# A minibinder against a bacterial ferritin/DPS domain

The target, a bacterial ferritin/DPS domain-containing protein, or possibly one domain of it: MKNSTISNKLATPNALGVKAESAISHAINPLVADAFALYVKTKNFHWHLSGPHFRDYHVLFDEQADQIFAMIDVLAERVRKLGGLTIHSIGQIAQLQTIEDDNRDYVGAHEMVQVLFQDNQELAQRMREAHKVCEEHEDVATTSILEVFIDETERRAWFLFETGVRAD

The starting minibinder, 63 residues long: MSDLTPDEMRARVKQAKRDISQGENPDEAAAEARAIRDVAPGDDDDSHNIRYLAKVALDAYDR

Here is the predicted structure of the unmutated complex.
């Protein structure tokens, strides 16, 4: 991602300093990667869904994928506003992501819901950790962004949890 | 351990996380994640990423 601020022609000046920018970029860029990964995974399940609750799950997954996709640019641009560099490629997404890909040909609808529930919980946890880093450096703008996204992510997890109850 | 490339370190830590999540030798997987974290002490991007991945694996173990 970033090897030297001296050679970085994209080092936008900021009030927080180089140490803060570096720490924040290293905390946020994995979230950008996980958002890409989770977006693709949620779309994968949206495309390959089958079963008696098809319409409800198909719509739910599509709506959640849109929410996840929408936060990517906000997070990536926040890194850039601080003068950091963000993800350049699919290869860098693969390096940084912590959410696991799911390449199975068939996944039952109930399992899709459980997998996405766990992934959204993990993503919210990673956002809380990034929030702590940003708070320690007094980056109030990034903490504000993360607070909104944490609530949205936990709402996605809530809907997935309730969807999975009594899978009779 | 000190002879691993960054890509090898990432691969091992990601496998450790999968093993922990699946209950496959979780104590050994956690020990490996800690060992890899400890040999990535630098301030370069690879070291930061590897320590991040190791922390994620260890969080899964501690839950």
């Amino acid at each position: 991602m970033k090897n030297s601020t001296i050679s970085n022609k994209l080092a936008t000046p900021n009030a927080l300093g180089v140490k803060a920018e570096s720490a924040i970029s290293h905390a946020i860029n994995p979230l950008v990667a996980d958002a890409f990964a989770l977006y693709v995974k949620t779309k994968n399940f949206h495309w390959h869904l089958s079963g008696p609750h098809f319409r409800d799950y198909h719509v739910l997954f599509d709506e959640q994928a849109d929410q996840i996709f929408a936060m990517i640019d906000v997070l990536a641009e926040r890194v850039r506003k601080l003068g950091g560099l963000t993800i350049h490629s699919i290869g860098q997404i693969a390096q940084l992501q912590t959410i696991e890909d799911d390449n199975r040909d068939y996944v039952g609808a109930h399992e899709m819901v459980q997998v996405l529930f766990q992934d959204n919980q993990e993503l919210a946890q990673r956002m809380r950790e990034a929030h702590k880093v940003c708070e320690e450096h007094e980056d109030v703008a990034t903490t504000s962004i993360l607070e909104v996204f944490i609530d949205e992510t936990e709402r996605r997890a809530w809907f997935l949890f309730e969807t999975g109850v009594r899978a009779d | 351990m000190s002879d691993l490339t960054p890509d090898e370190m990432r691969a091992r830590v990601k496998q450790a996380k999968r093993d922990i999540s699946q209950g496959e030798n979780p104590d050994e997987a956690a020990a490996e994640a800690r060992a890899i974290r400890d040999v990535a002490p630098g301030d370069d991007d690879d070291s930061h990423n590897i320590r991040y991945l190791a922390k994620v694996a260890l969080d899964a173990y501690d839950r």

The site comprises the target's helical residues His26, Pro30, Asp34, Ala94, Gln95, Leu96, Glu122, Arg126 and Glu129, and its loop residues Gln97, Thr98 and Glu100. The binder's helix 1 faces Ala94, Gln95 and Glu100, while its helix 3 runs from His26 across Pro30 and Thr98 to Arg126 and Glu129.

All structures and binding effects here are model predictions, and experiments might show otherwise. Each candidate carries replacements in the binder and is compared with the template, the best design up to that point.

## Helix 1 and the target's Gln95

Candidate 1 combines R10M and K17A in helix 1 with L53I in helix 3, and is expected to be a much weaker binder. In the template, Arg10 lies against the target's Gln95, while Lys17 and Leu53 only graze the target. The candidate cannot be placed reliably, so its contacts cannot explain the loss.

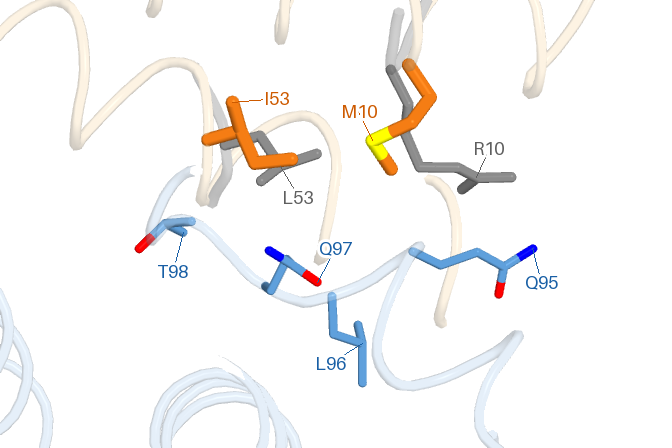
L53I and R10M, laid onto the template's pose near target Gln95 to Thr98, with old side chains gray, new ones orange and target residues blue. Here and below, any dashes link polar atoms that lie close in one sampled model; the discussion ignores those that don't recur across predictions.

Candidate 2 makes R10Q and K14V, both in helix 1. The predicted loss is large, and the binding position is uncertain. Lys14 normally hydrogen-bonds to the backbone of the target's Ala94 and Gln95. Valine's short hydrocarbon side chain cannot do that, a plausible cause, although shortening Arg10 may also matter.

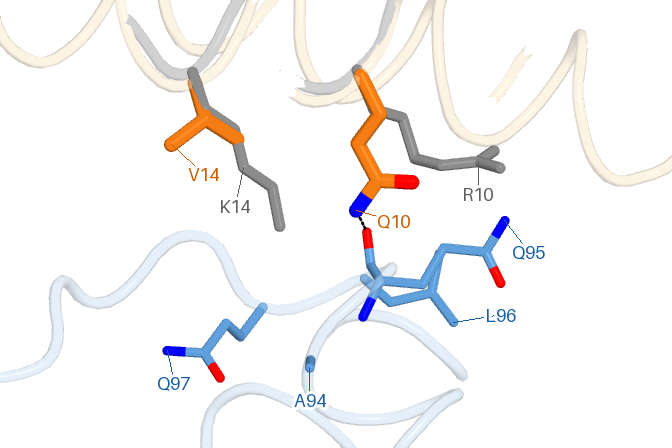
R10Q and K14V beside target Ala94, Gln95, Leu96 and Gln97.

## Across the two binding helices

Candidate 3 has R18K in helix 1 and D45E and Y52W in helix 3, for a predicted loss. Lys18 still touches the target's Glu100 but lacks arginine's salt bridge. Glu45 keeps the hydrogen bond to target His26 and adds packing. The larger Trp52 rests on target Ala27 and Pro30, whereas tyrosine spans Pro30 and Thr98. The missing salt bridge and the shifted ring are both reasonable suspects.

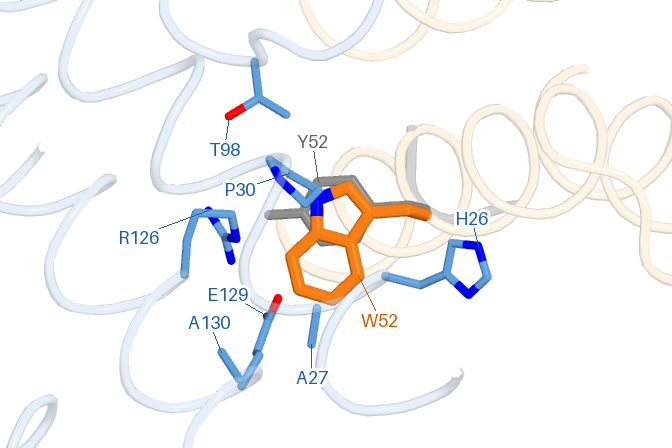
Y52W with target His26, Ala27, Pro30, Thr98 and Arg126.

Candidate 4, with K14E and D45M, is expected to bind far more weakly. No dependable pose emerges, but chemistry suggests two problems. Glutamate cannot donate lysine's hydrogen bonds to the target's backbone carbonyls, and methionine is a poor substitute for Asp45 as a polar partner of target His26.

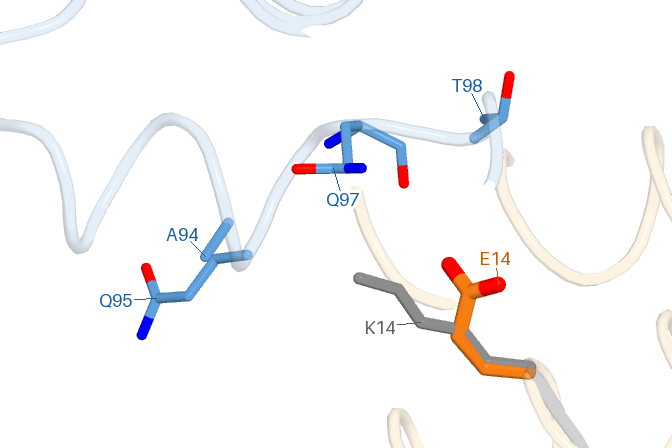
K14E, laid onto the template's pose, near target Ala94, Gln95, Gln97 and Thr98.

Candidate 5 pairs V13L and K17R in helix 1 with Y52K. A large loss is predicted. Position 13 stays clear of the target. Arg17 gains a hydrogen bond to the target's Thr98 backbone and a salt bridge with Glu100, and the binder's Asn49 and Leu53 also gain contacts. Lys52, however, only brushes the surface that tyrosine covers. Losing the ring's broad packing may outweigh all these additions.

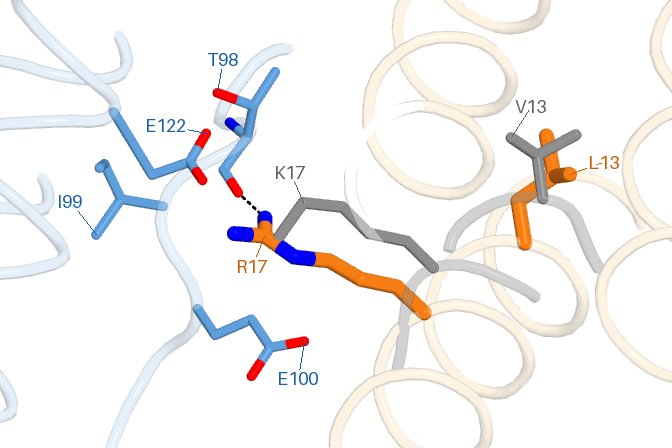
K17R and V13L near target Thr98, Ile99, Glu100 and Glu122.

Candidate 6 carries D7L in helix 1 and Y52I, and is expected to be a far weaker binder. Asp7 has only a glancing contact with the target's Gln95, whereas Tyr52 lies on its Pro30 and Thr98. Isoleucine lacks a flat face to set against proline, which may be the problem, but the pose is too uncertain to tell.

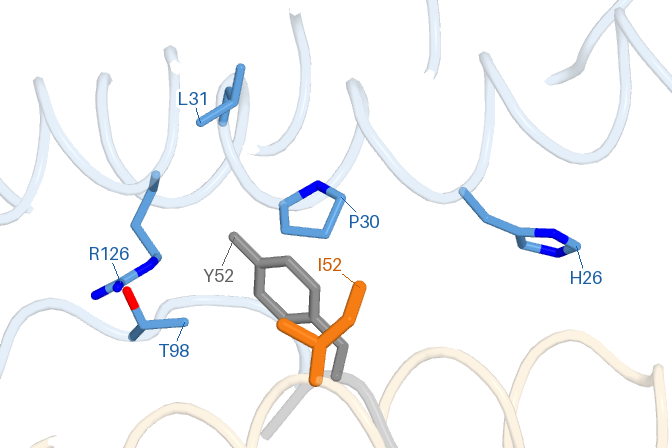
Y52I among target His26, Pro30, Leu31, Thr98 and Arg126.

Candidate 7 introduces R10K, Y52W and L53Y, with a steep predicted loss. Lysine keeps the charge beside the target's Gln95 but gives up arginine's flat end. Two enlarged neighbours in helix 3 might also crowd the target around Thr98. Without a trustworthy pose, both ideas remain conjecture.

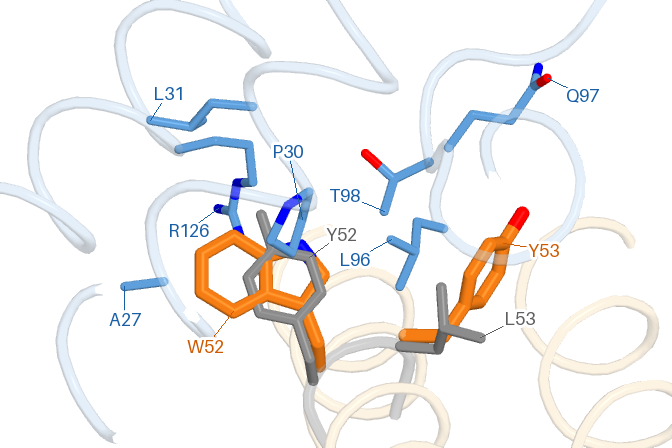
Y52W and L53Y near target Ala27, Pro30 and Leu96 to Thr98.

## The contacts at the target's His26, Gln95 and Glu100

Candidate 8 makes M9K in helix 1 and H48F in helix 3. It is expected to be a stronger binder and becomes the template. Phe48 rests against the target's His26, as histidine does, and position 9 has no lasting target contact in either form. A more hydrophobic ring or a more polar binder surface could help, but the contacts do not distinguish them.

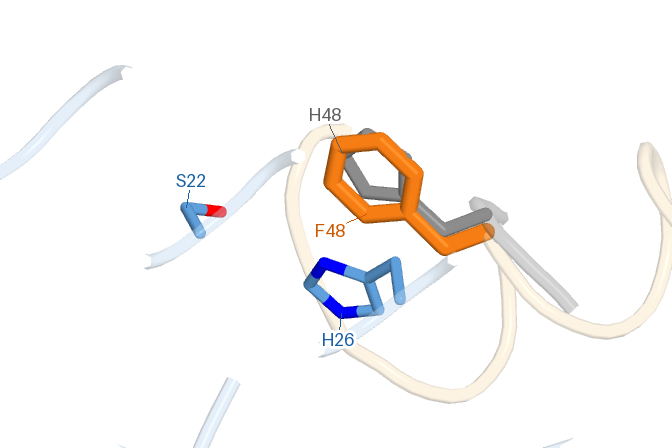
H48F beside target Ser22 and His26.

Candidate 9 combines R10Y, P41D in the loop before helix 3, and the reversal F48H. The result is a predicted gain, making this the template, with Lys9 carried along. Tyr10 takes over arginine's packing on the target's Gln95, where a rigid ring may suit the flat amide. His48 still meets target His26, and position 41 stays off the interface.

Unchanged binder residues shift too. Lys14 trades its hydrogen bond to the target's Gln95 backbone for packing on that residue, and Lys17 now bonds to the Thr98 backbone and forms a salt bridge with Glu100. Helix 1 seems better seated, though no one replacement can take the credit.

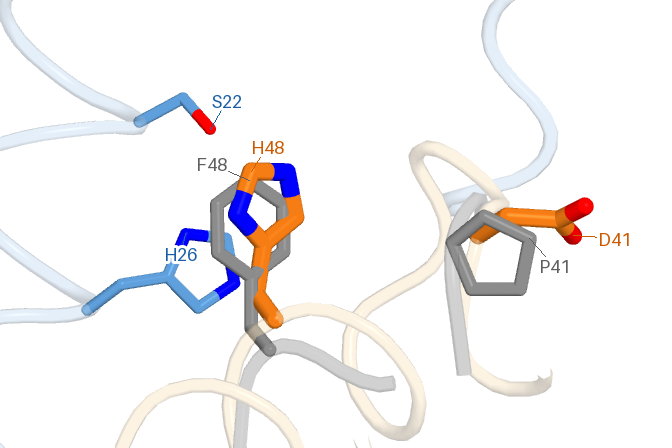
F48H and P41D, with target Ser22 and His26.

Candidate 10 tries Y10M, K17R and H48F, and is expected to be a weaker binder. Met10 and Phe48 keep their predecessors' partners. Arg17 holds the target's Thr98 backbone but loses the Glu100 salt bridge, and Lys14 no longer packs on target Gln95. A looser fit along helix 1 is one plausible reading.

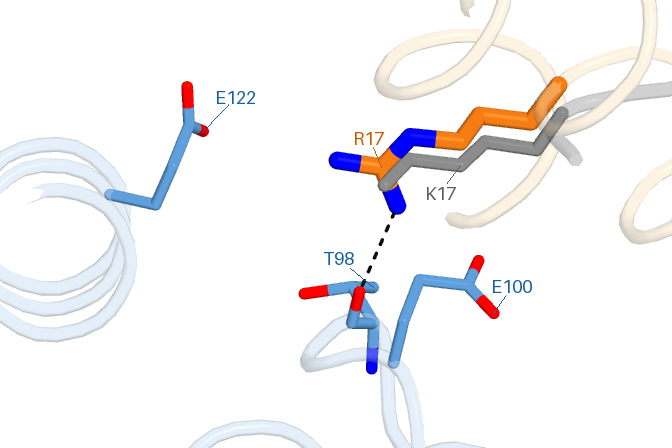
K17R near target Thr98, Glu100 and Glu122.

Candidate 11 has K17R and H48F with A35E in helix 2. Here too a loss is predicted. Position 35 is away from the target, and Phe48 stays on target His26. Arg17 makes neither of lysine's polar contacts, and Lys14 again loses its packing. Since Tyr10 is still present, suspicion falls on the replacements shared with candidate 10. Equal charge need not make arginine and lysine interchangeable.

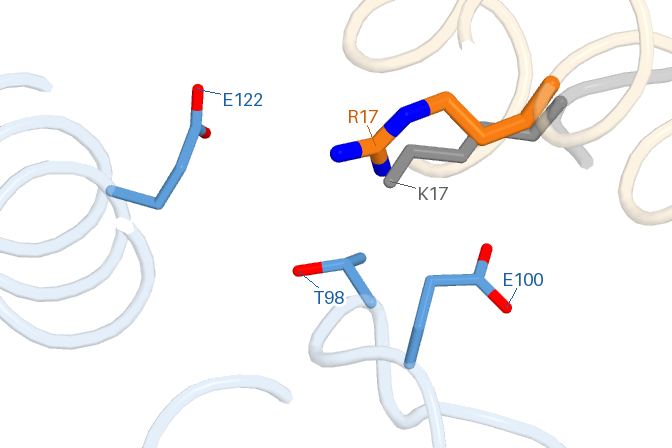
K17R with target Thr98, Glu100 and Glu122.

Candidate 12 brings together D7E, Y10K and the loop replacement D44E, for a large predicted loss. In this template, Asp7 hydrogen-bonds to the target's Gln95 and Tyr10 packs against it, while Asp44 has no stable contact. Altering both partners of Gln95 may undo that arrangement, but the candidate has no reliable pose to check.

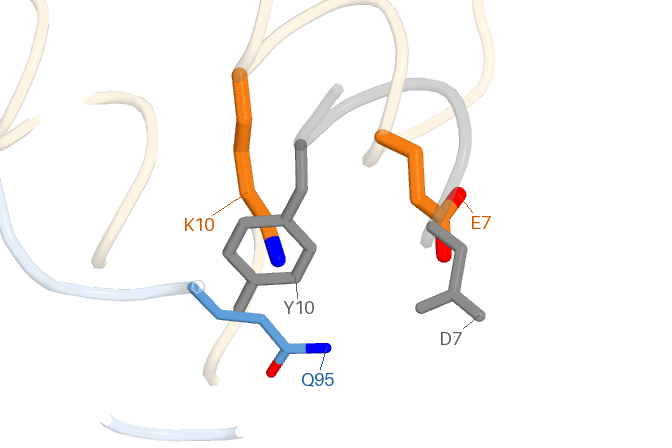
Y10K and D7E beside target Gln95.

## Position 53 and the target's Leu96

Candidate 13 makes Y10F, L53M and, at the C-terminus, R63G. It is expected to bind more weakly. Phe10 stays on the target's Gln95, though Lys14 swaps its packing there for a backbone hydrogen bond. Met53 extends leucine's contact with target Leu96 to Thr98. Gly63 removes both a salt bridge with target Glu122 and a like-charge encounter with Arg126. The bridge may be worth more than the repulsion costs, but that effect is not isolated.

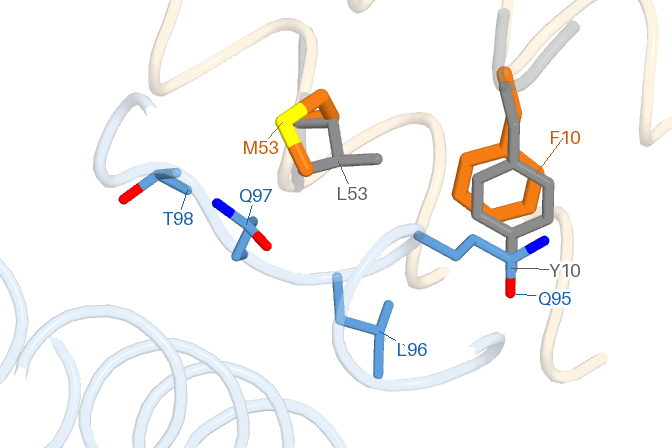
L53M and Y10F along target Gln95 to Thr98.

Candidate 14, with R18T, H48T and L53Y, is expected to be a much weaker binder. Thr18 hydrogen-bonds to the target's Glu100 instead of packing on it, and Thr48 meets target His26 without a ring. Tyr53 packs along target Leu96 to Thr98 and adds backbone hydrogen bonds, while Lys14 loses its Gln95 packing. The bulky tyrosine may disturb helix 1, or the two threonines may cover too little surface.

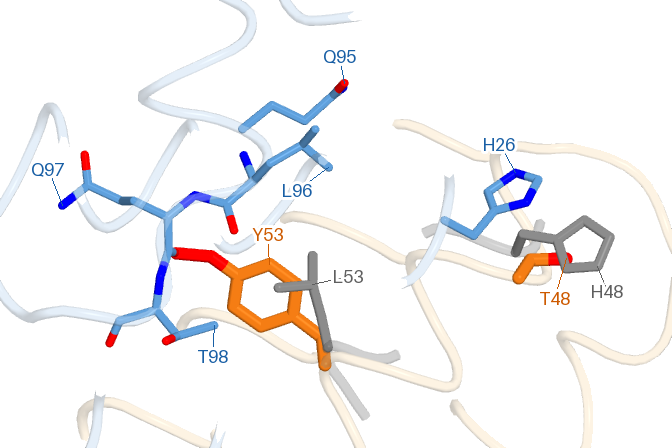
L53Y and H48T with target His26 and Gln95 to Thr98.

Candidate 15 carries Y10F, D44S and L53R. The predicted loss is large. Phe10 keeps its contact, and position 44 still has none. Arg53 remains on the target's Leu96 and bonds to the backbone of Gln95 and Gln97. Meanwhile Lys14 loses its bonds to target Ala94 and Gln97 and its Gln95 packing, and Lys55 approaches the like-charged target Arg126. Arg53 may be competing with Lys14 for the same stretch of backbone.

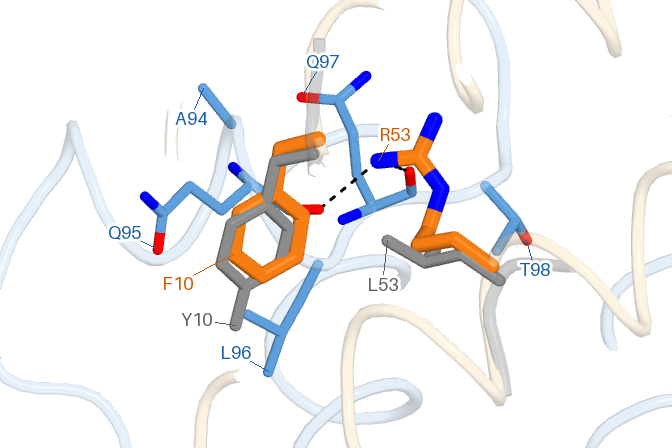
L53R and Y10F along target Ala94 to Thr98.

## The binder's rings at Gln95 and Pro30

Candidate 16 has Y10F and D19R in helix 1, plus D41S. Predicted binding is essentially unchanged, so the template stays. Phe10 packs on the target's Gln95 as tyrosine does, and positions 19 and 41 remain out of contact. The hydroxyl therefore looks dispensable, which points toward the other replacements in candidates 13 and 15.

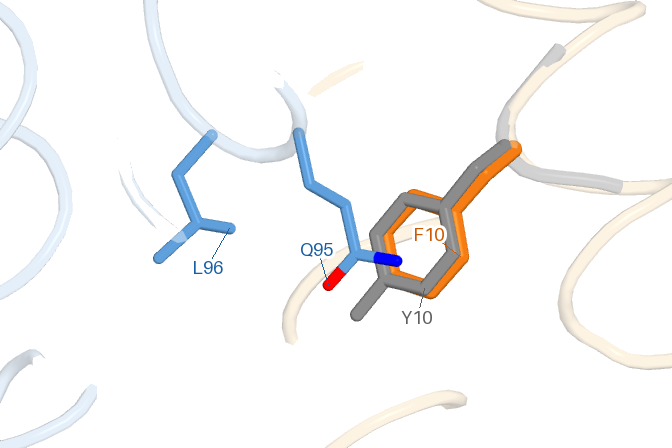
Y10F beside target Gln95 and Leu96.

Candidate 17 makes D45H and Y52Q, and a far weaker binder is expected. His45 keeps the hydrogen bond to the target's His26 and adds packing. Gln52 leaves target Pro30 and Thr98 and only skims Arg126 and Glu129. Elsewhere Lys17 gains packing on target Thr98, Arg18 loses it on Glu100, and Lys55 nears Arg126 as Arg63 leaves it. Removing the tyrosine ring seems the likeliest cause.

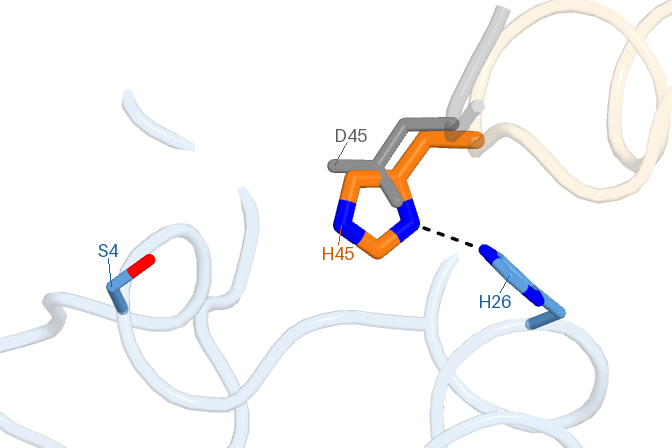
D45H near target Ser4 and His26.

## The complete interface

The best design is candidate 9, which differs from the start by M9K, R10Y and P41D. It is expected to be a much stronger binder than the starting design, and its interface is predicted with confidence.

Its sequence: MSDLTPDEKYARVKQAKRDISQGENPDEAAAEARAIRDVADGDDDDSHNIRYLAKVALDAYDR

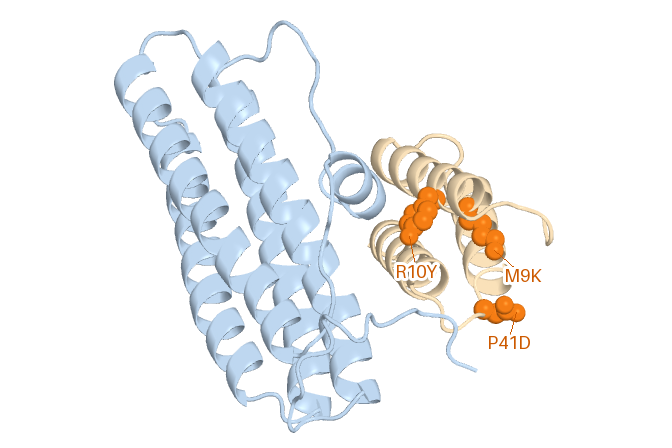
The final complex, with the target pale blue, the binder pale orange and side chains that differ from the start as orange spheres.

## What this target wants

Because replacements always come in groups, these preferences are inferences. On helix 1, the predictions favor a tyrosine or phenylalanine ring at position 10 against the target's Gln95, with Asp7 alongside as a hydrogen-bond partner. They favor lysines at 14 and 17 to engage the target's backbone at Ala94, Gln97 and Thr98, with Lys17 and Arg18 both meeting its Glu100.

On helix 3, they favor Asp45 and a ring at 48 against the target's His26, with histidine in the best design. Tyr52 spans target Pro30 and Thr98, and every candidate replacing it brings a predicted loss. Asn49 and a compact Leu53 cover target Leu96, and Val56 packs on Thr98 and Arg126. Lys55 and Arg63 supply positive partners for target Glu129 and Glu122.

The predictions disfavor removing the lysine at 14, placing lysine at 10, exchanging Lys17 for arginine, or adding bulk at 53. Above all, they caution against adding contacts at the expense of Tyr52's packing or Lys14's hold on the target.